# Minibinder interface with an ArsR/SmtB family transcription factor

The target was an ArsR/SmtB family transcription factor from Actinomycetaceae.

Target sequence: MTSPDVHREVAEFFKALGNESRLRLVQALIDSDRTVSELVEITGMSQPLVSQHLKVLRQIHLIASTRTGQTVTYSLDDHHVAHVVGDAFTHITDALADPRHSHDTQETS

Starting binder sequence: QSTDDDDDAEDRKIEELIPVAKSVLAEAKAEAANAHDDDDDDDDDNSPANLLITIALIKSFIRYLKRYREERRLRKAARRAAKSQ

In silico complex, binder last:
Amino acid sequence: MTSPDVHREVAEFFKALGNESRLRLVQALIDSDRTVSELVEITGMSQPLVSQHLKVLRQIHLIASTRTGQTVTYSLDDHHVAHVVGDAFTHITDALADPRHSHDTQETS
Amino acid sequence: QSTDDDDDAEDRKIEELIPVAKSVLAEAKAEAANAHDDDDDDDDDNSPANLLITIALIKSFIRYLKRYREERRLRKAARRAAKSQ
């Protein structure tokens, strides 16, 4: 395995990450490792939904899980991704604040 | 010096990823342009809102890679200028 299809991996990675709910979970993991219960509390999503999205994020190897006793803790695998997500979150927040405010070159503020 | 080989590998990775990320961005933009109301809002990752998130993430990644590449170029230029003294 020497030369994976980098294009396909990049495309699949951003498709998996390009979901509002999953992005909120990743944002919550930037500062600290967290359990599912903590992610439910932080994001306000139901536990089944959180677990479903964490499975997707694990499948693309963005996050890892570690079991200690009966507790499972999730963490980001790559600090470069944390930086990119942090930067993009500020940009995405502007886009999501007004969906009718489609992106254009003219901005009032 | 042994850090030079690691620097070269990092530079090659950055140079490979930038055009790939731009190609992926172009594909995501084309997909968003075709995402009319024939898809349900709560359907999946291909919703118009999620496609915009994907585009924003790829743009941020390209910005990050370009900034990182420029910082490395400036550091190398500073080292070469110091050696010329």
């Amino acid at each position: 395995m020497t030369s994976p299809d980098v294009h396909r991996e990049v495309a699949e990675f951003f498709k998996a990450l390009g979901n509002e709910s999953r992005l909120r979970l990743v944002q919550a993991l930037i500062d600290s490792d967290r359990t599912v219960s903590e992610l439910v509390e932080i994001t306000g999503m139901s536990q089944p939904l959180v677990s479903q999205h964490l499975k997707v994020l694990r499948q693309i190897h963005l996050i890892a899980s570690t079991r200690t006793g009966q507790t499972v803790t999730y963490s980001l695998d790559d600090h470069h991704v944390a930086h990119v997500v942090g930067d993009a979150f500020t940009h995405i927040t502007d886009a999501l604040a007004d969906p009718r405010h489609s992106h254009d070159t003219q901005e009032t503020s | 010096q042994s850090t030079d080989d690691d620097d070269d590998a990092e530079d090659r990775k950055i140079e490979e990823l930038i055009p790939v990320a731009k190609s992926v961005l172009a594909e995501a933009k084309a997909e968003a342009a075709n995402a009319h109301d024939d898809d349900d809002d709560d359907d999946d990752d291909n919703s118009p809102a999620n496609l915009l998130i994907t585009i924003a993430l790829i743009k941020s990644f390209i910005r990050y890679l370009k900034r990182y590449r420029e910082e490395r170029r400036l550091r190398k230029a500073a080292r070469r200028a110091a050696k010329s003294q």

All structures and outcomes below were computed from predicted models of the interface, not measured.

## The helical face around target Phe14

Round 1 introduced V20R in binder helix 1 with I58L and F61Y in helix 2, and computed binding went down. Val20 had rested against target Val6, His7 and Val10, whereas Arg20 kept only Val10, and binder Glu27 lost its hydrogen bond to target His7. Positions 58 and 61 kept their partners, so a long, charged side chain on a largely nonpolar patch was the likeliest cause. The starting sequence remained the working design.

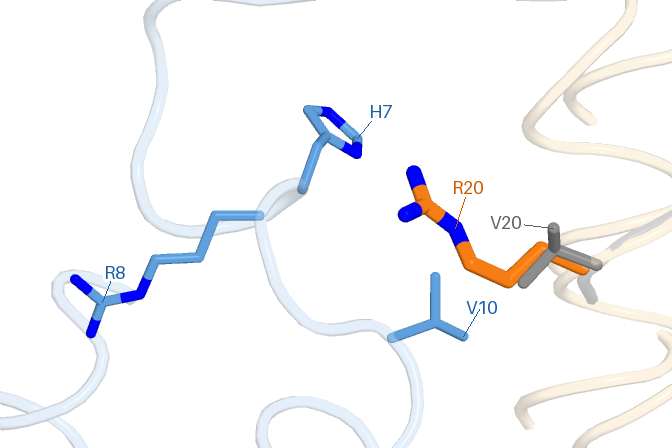
V20R near target His7, Arg8 and Val10, with the old binder laid onto the new pose; old side chains are gray, new ones orange and target residues blue. These views use one predicted model apiece and draw its polar contacts as dashes; a bond that most other predictions lack is treated as absent in the text.

In round 2, the helix 2 mutations L57V, I58A and S60D were predicted to destabilize the complex severely and were dropped. Binder Leu57 had contacted target Phe14, Leu17 and Ala88, Ile58 had touched Phe14, and Ser60 had hydrogen-bonded to target Asp87 and nearby backbone. The variant could not be placed reliably, so lost hydrophobic bulk and repulsion between aspartates were only possible explanations.

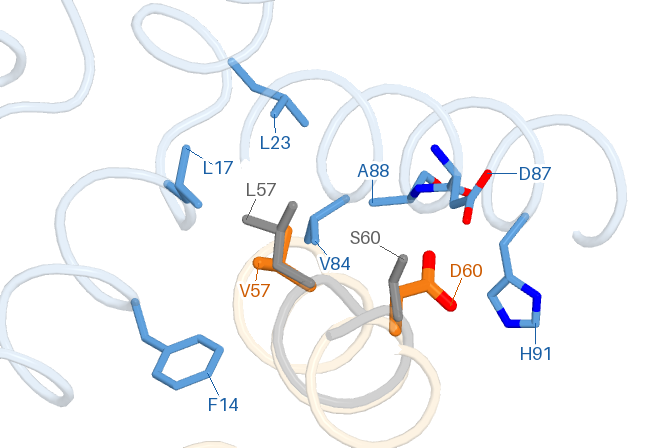
L57V and S60D with target Phe14, Leu17, Asp87 and Ala88.

Round 3 paired E31P in helix 1 with I58L and left computed binding essentially unchanged. Binder Pro31 gave up the salt bridge to target Lys15, while Leu58 still lay against target Phe14. The bridge may have been dispensable, or offset by new contacts such as binder Tyr68 against target His80. Neither mutation was kept.

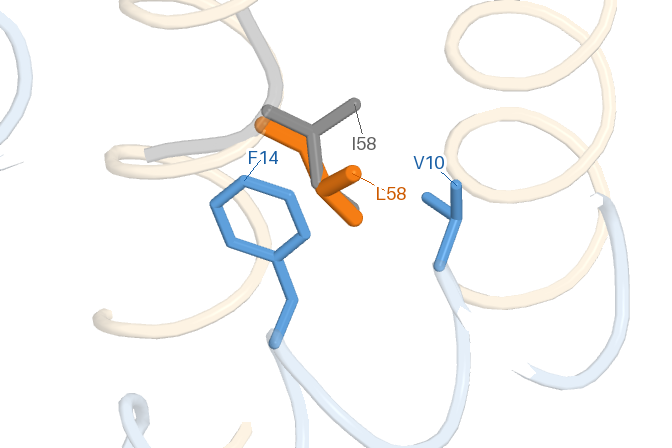
I58L beside target Val10 and Phe14.

Round 4 combined T54Q and I58L in helix 2, and the modelled interface improved. Thr54 had simply touched target Phe14. The longer Gln54 lay along target Lys15 and Gly18, hydrogen-bonding to the lysine and to the glycine backbone, which has no side chain to shield it. Binder Leu58 stayed on Phe14, and binder Arg63 gained contact with target His91. The contacts pointed to the glutamine, although it was not tested alone. Both mutations entered the working design.

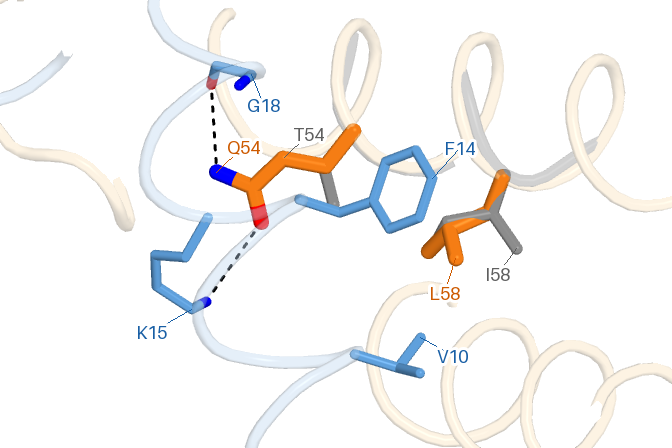
T54Q and I58L with target Val10, Phe14, Lys15 and Gly18.

With S23P in helix 1 and L51F and L57F in helix 2, round 5 underperformed badly in silico and was discarded. Binder Phe57 added target Leu23 and Phe89 to the leucine's partners, but binder Gln54 came away from target Gly18. Pro23 lost the serine's hydrogen bond to target His7, and Phe51 found no lasting partner. The larger ring at 57 may have shifted helix 2, and proline may have distorted helix 1.

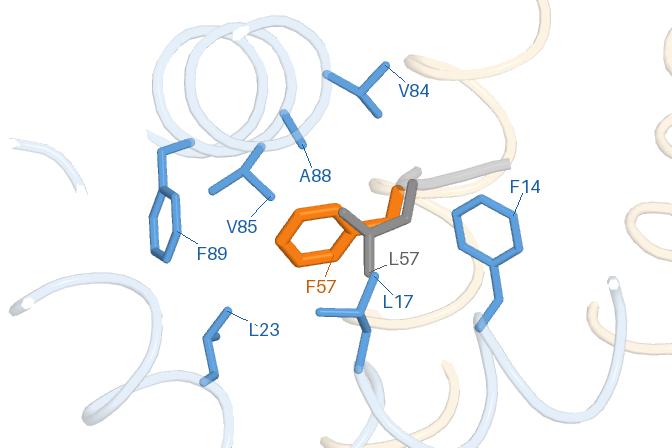
L57F among target Phe14, Leu17, Leu23, Val85, Ala88 and Phe89.

Round 6 tried E16R in helix 1 with L58F, and computed binding fell sharply. Binder Glu16 had only grazed the target's N-terminal end, and Arg16 made no persistent contact. Phe58 still met target Phe14, but binder Val24 lost target Val10, suggesting that the ring crowded the neighbouring helix. These small contact changes did not fully explain the drop. Neither mutation was retained.

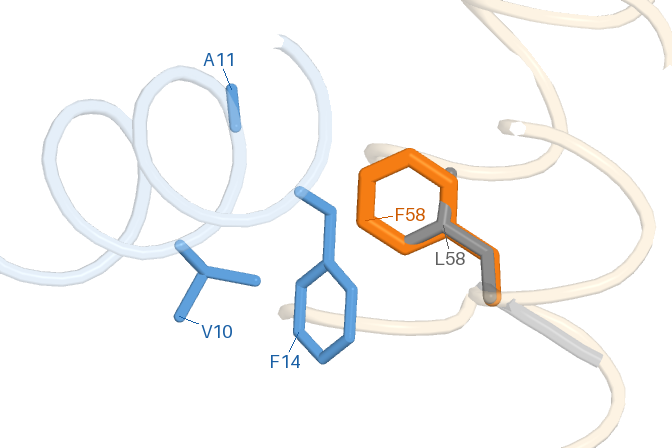
L58F near target Val10, Ala11 and Phe14.

E31Q and F61L, in round 7, were predicted to weaken binding and were set aside. Neutral Gln31 reduced the salt bridge with target Lys15 to a glancing contact, while binder Leu61 remained on target Phe14. Since losing that bridge had been tolerated in round 3, removal of the aromatic ring at 61 was a plausible contributor.

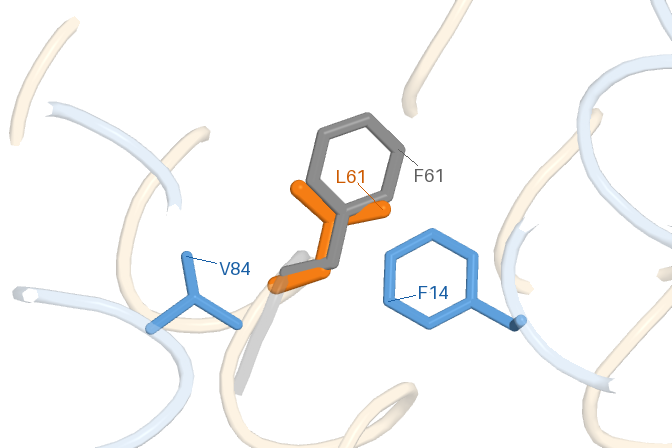
F61L beside target Phe14 and Val84.

Round 8 placed A56V, F61Y and Y68M in helix 2, and the variant outperformed the working design in silico. Ala56 had reached only target Ile92, whereas the larger Val56 also covered Ala88. Binder Tyr61 spanned target Phe14 and Val84, where the working design's phenylalanine had met only Phe14. Position 68 had no stable target contact before or after. Fuller coverage of this nonpolar surface probably helped, and all three mutations were carried forward.

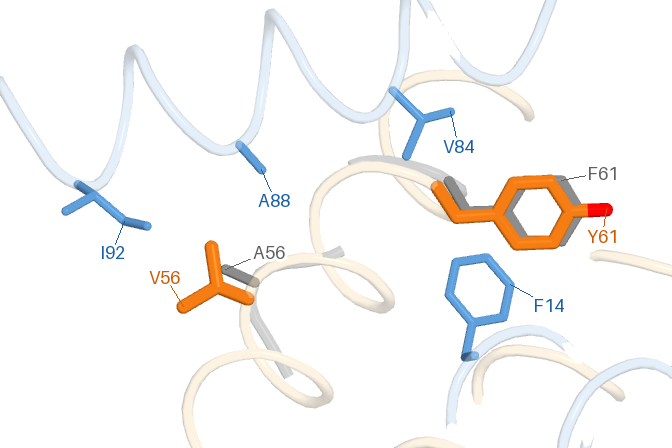
A56V and F61Y with target Phe14, Val84, Ala88 and Ile92.

## The pocket at target Leu17 and the polar flanks

In round 9, E31R in helix 1 came with L57W and R63N in helix 2, and the modelled interface deteriorated markedly. Binder Trp57 reached target Phe89 and Ile92 and hydrogen-bonded to the Leu17 backbone, yet binder Gln54 lost its hydrogen bonds to target Lys15 and Gly18. Asn63 gave up the arginine's salt bridge to target Asp87 and hydrogen bond to His91, and Arg31 disengaged from target Lys15. Extra pocket contacts apparently could not repay these losses, and the working design stood.

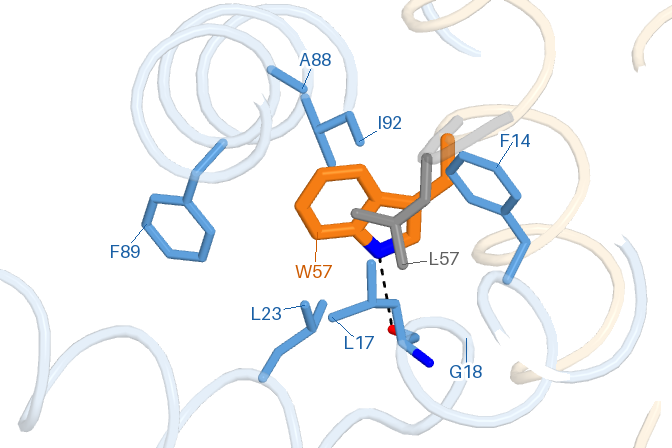
L57W among target Phe14, Leu17, Leu23, Phe89 and Ile92.

Round 10 made S60A and R75K in helix 2, with no appreciable change in computed binding. Binder Ala60 exchanged a hydrogen bond to target Asp87 for close contact with Asp87 and Ala88, while position 75 stayed out of the interface. Small size seemed to matter more at 60 than the hydroxyl did. The pair was not adopted.

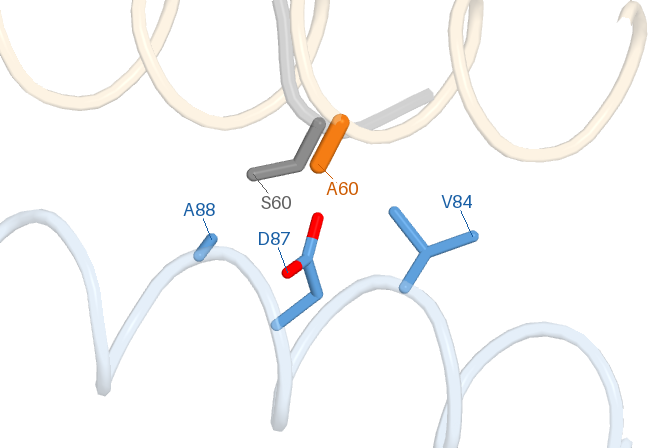
S60A beside target Val84, Asp87 and Ala88.

The mutations of round 11, L57Q and R63T, were predicted to destabilize the complex and were rejected. Binder Gln57 kept target Phe14 and Leu17 and hydrogen-bonded to the Gly18 backbone, but lost Leu23 and Val85. The short Thr63 engaged neither Asp87 nor His91 of the target. Burying an amide among hydrophobic residues, losing the salt bridge, or both could have been responsible.

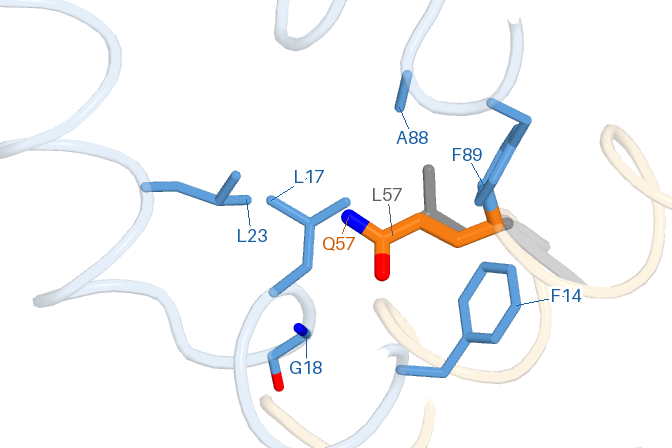
L57Q near target Phe14, Leu17, Gly18 and Leu23, with the old binder laid onto the new pose.

Round 12 brought S23E in helix 1, D41A in the loop and A49T in helix 2, and the modelled interface held about level. Binder Glu23 preserved the hydrogen bond to target His7, position 41 remained unengaged, and Thr49 merely brushed target Glu20. Little had changed at the interface, and the working design stayed as it was.

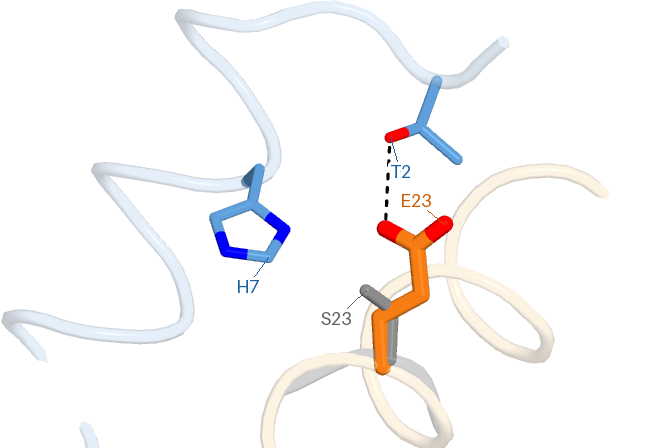
S23E near target Thr2 and His7.

## The rim from target Lys15 to Arg22

Computed binding went down in round 13, which put Q54N and Y64D into helix 2. Asparagine is a methylene shorter than glutamine, and binder Asn54 only skimmed target Phe14, Lys15 and Gly18, without the earlier hydrogen bonds. Asp64 lost the tyrosine's hydrogen bond to target His80 and its packing against His80, His83 and Val84. Both sites probably needed the longer reach, and neither mutation was kept.

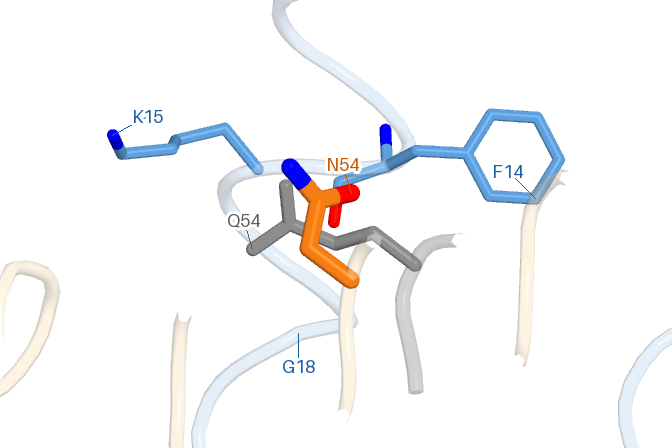
Q54N with target Phe14, Lys15 and Gly18.

Round 14 tested I53H and R67E in helix 2 and underperformed in silico. Binder His53 retained target Gly18 and Glu20 and added Leu23, while Glu67 made marginal contact with target His83. However, binder Asp45 and Asn50 lost interactions with target Asn19, and the salt bridge from binder Glu31 broke. The imidazole may have displaced its neighbours along the rim. The variant was dropped.

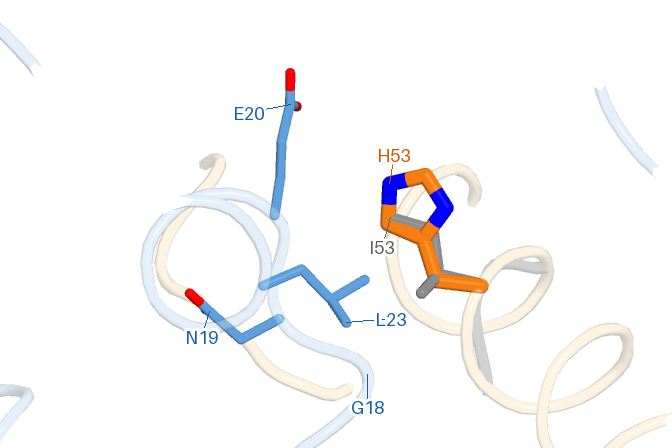
I53H beside target Gly18, Asn19, Glu20 and Leu23.

D45E in the loop and the reversion V56A were predicted to weaken binding in round 15, and were not retained. Binder Asp45 had touched target Lys15, hydrogen-bonded to Asn19 and formed a salt bridge with Arg22. Glu45, despite its identical charge, only grazed Lys15, and binder Glu31, Asn46 and Gln54 lost their polar links to that lysine. Side-chain length seemed important here, although Ala56 also gave up most of the packing against target Ala88 and Ile92.

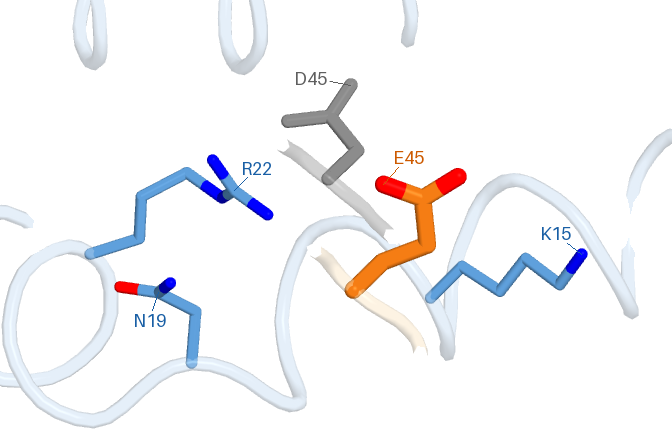
D45E near target Lys15, Asn19 and Arg22.

Round 16 joined E27H and E31W in helix 1 to L57M, and the modelled interface deteriorated greatly. Binder His27 lost the hydrogen bond to target His7, and Trp31 found no regular partner. Met57 kept target Phe14 and Leu23 but traded Leu17 and Val85 for Ala88. Target Lys15 again lost its bonds to binder positions 31, 46 and 54, so the cost may have been spread across pocket and rim. None of the mutations was adopted.

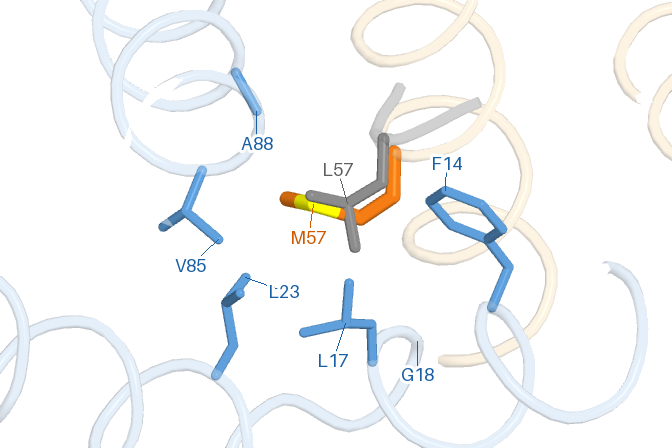
L57M among target Phe14, Leu17, Leu23, Val85 and Ala88.

In round 17, the loop mutations D43W and D45Q accompanied L58F, and computed binding dropped steeply. Binder Trp43 reached a new patch at target Gln52, His53 and Val56. Gln45 lost the aspartate's contacts, although binder Asp44 took over the salt bridge to target Arg22. As in round 6, Phe58 stayed on target Phe14 while binder Val24 left target Val10, again suggesting crowding. The working design was unchanged.

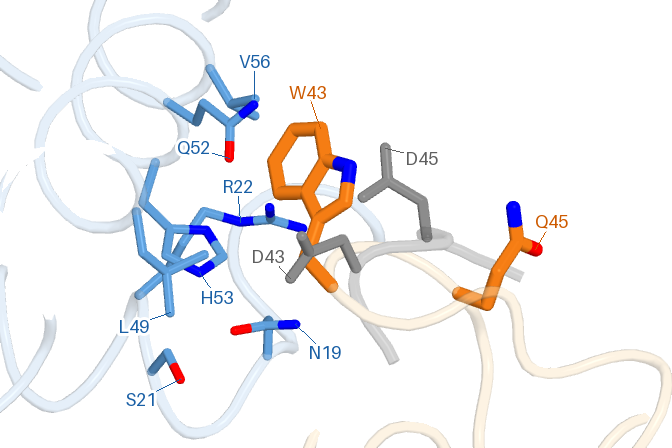
D43W and D45Q with target Asn19, Arg22, Gln52, His53 and Val56.

## The target helix from His80 to Ile92

Round 18 combined L51E, V56A and Y61N in helix 2 and was predicted to destabilize the complex strongly. Binder Glu51 lost a faint contact with target Lys15, and binder Gln54 lost its hydrogen bond to the same residue. Ala56 scarcely reached target Ala88 and Ile92. Asn61 still met target Phe14 and Val84, but a small polar amide probably covered them poorly compared with a ring. The variant was discarded.

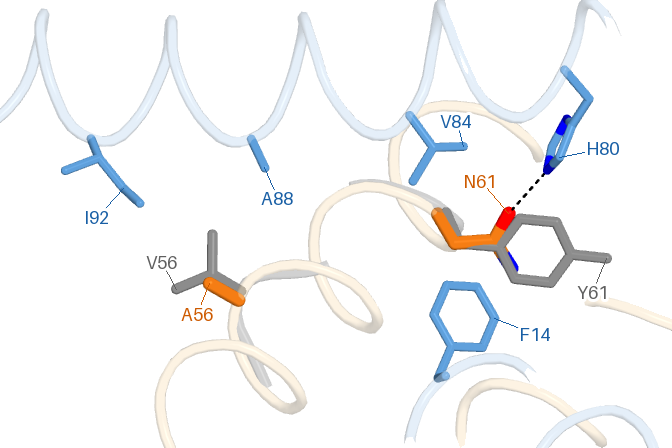
Y61N and V56A with target Phe14, His80, Val84, Ala88 and Ile92.

With S60F and R63K, round 19 underperformed in silico and was not carried forward. Binder Phe60 lay against target Asp87, Ala88 and His91 but lacked the serine's hydrogen bond. Lys63 kept the positive charge yet lost the links to target Asp87 and His91, perhaps because the new ring intruded or because lysine lacks arginine's broad bonding group. A new hydrogen bond from binder Arg67 to target His83 apparently did not compensate.

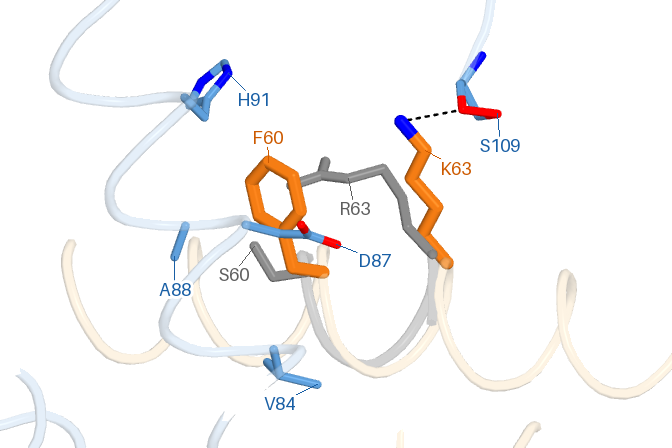
S60F and R63K near target Val84, Asp87, Ala88 and His91.

## The interface as a whole

The best design overall came from round 8 and carried T54Q, A56V, I58L, F61Y and Y68M. It far outperformed the starting design in silico, and its interface was predicted with confidence.

Final binder sequence: QSTDDDDDAEDRKIEELIPVAKSVLAEAKAEAANAHDDDDDDDDDNSPANLLIQIVLLKSYIRYLKRMREERRLRKAARRAAKSQ

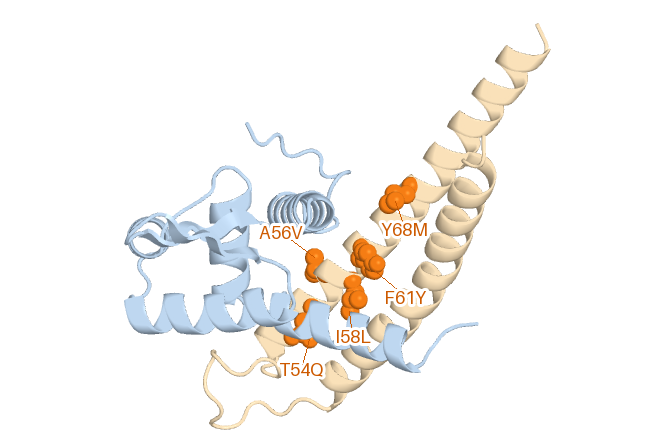
The whole final complex, with the target pale blue, the binder pale orange and side chains that differ from the start as orange spheres.

Because mutations always came in groups, the preferences at single positions were inferences. The predictions favored a hydrophobic core of well-matched size on binder helix 2: leucine at 57 in the pocket of target Phe14, Leu17, Leu23 and Val85, leucine or isoleucine at 58 against Phe14, an aromatic ring at 61 over Phe14 and Val84, and valine at 56 against Ala88 and Ile92. Binder Val20 and Val24 extended this surface onto target His7 and Val10.

Around the core, the predictions favored polar side chains of suitable reach. Binder Gln54 engaged target Lys15 and Gly18, binder Asp45 engaged target Asn19 and Arg22, binder Arg63 engaged target Asp87 and His91, and binder Tyr64 engaged target His80. Binder position 60 suited a small residue, serine or alanine, while 23 accepted glutamate and the salt bridge from 31 appeared less essential.

Variants fared worse in the models when they put aromatic bulk at binder positions 57, 58 or 60, made any other tested replacement of Leu57, placed an acid at 60 or arginine at 20, or changed the reach of the polar residues at 45, 54, 63 and 64. Added contacts did not help when they came at the expense of the hydrogen bonds around target Lys15, Gly18 and Asn19.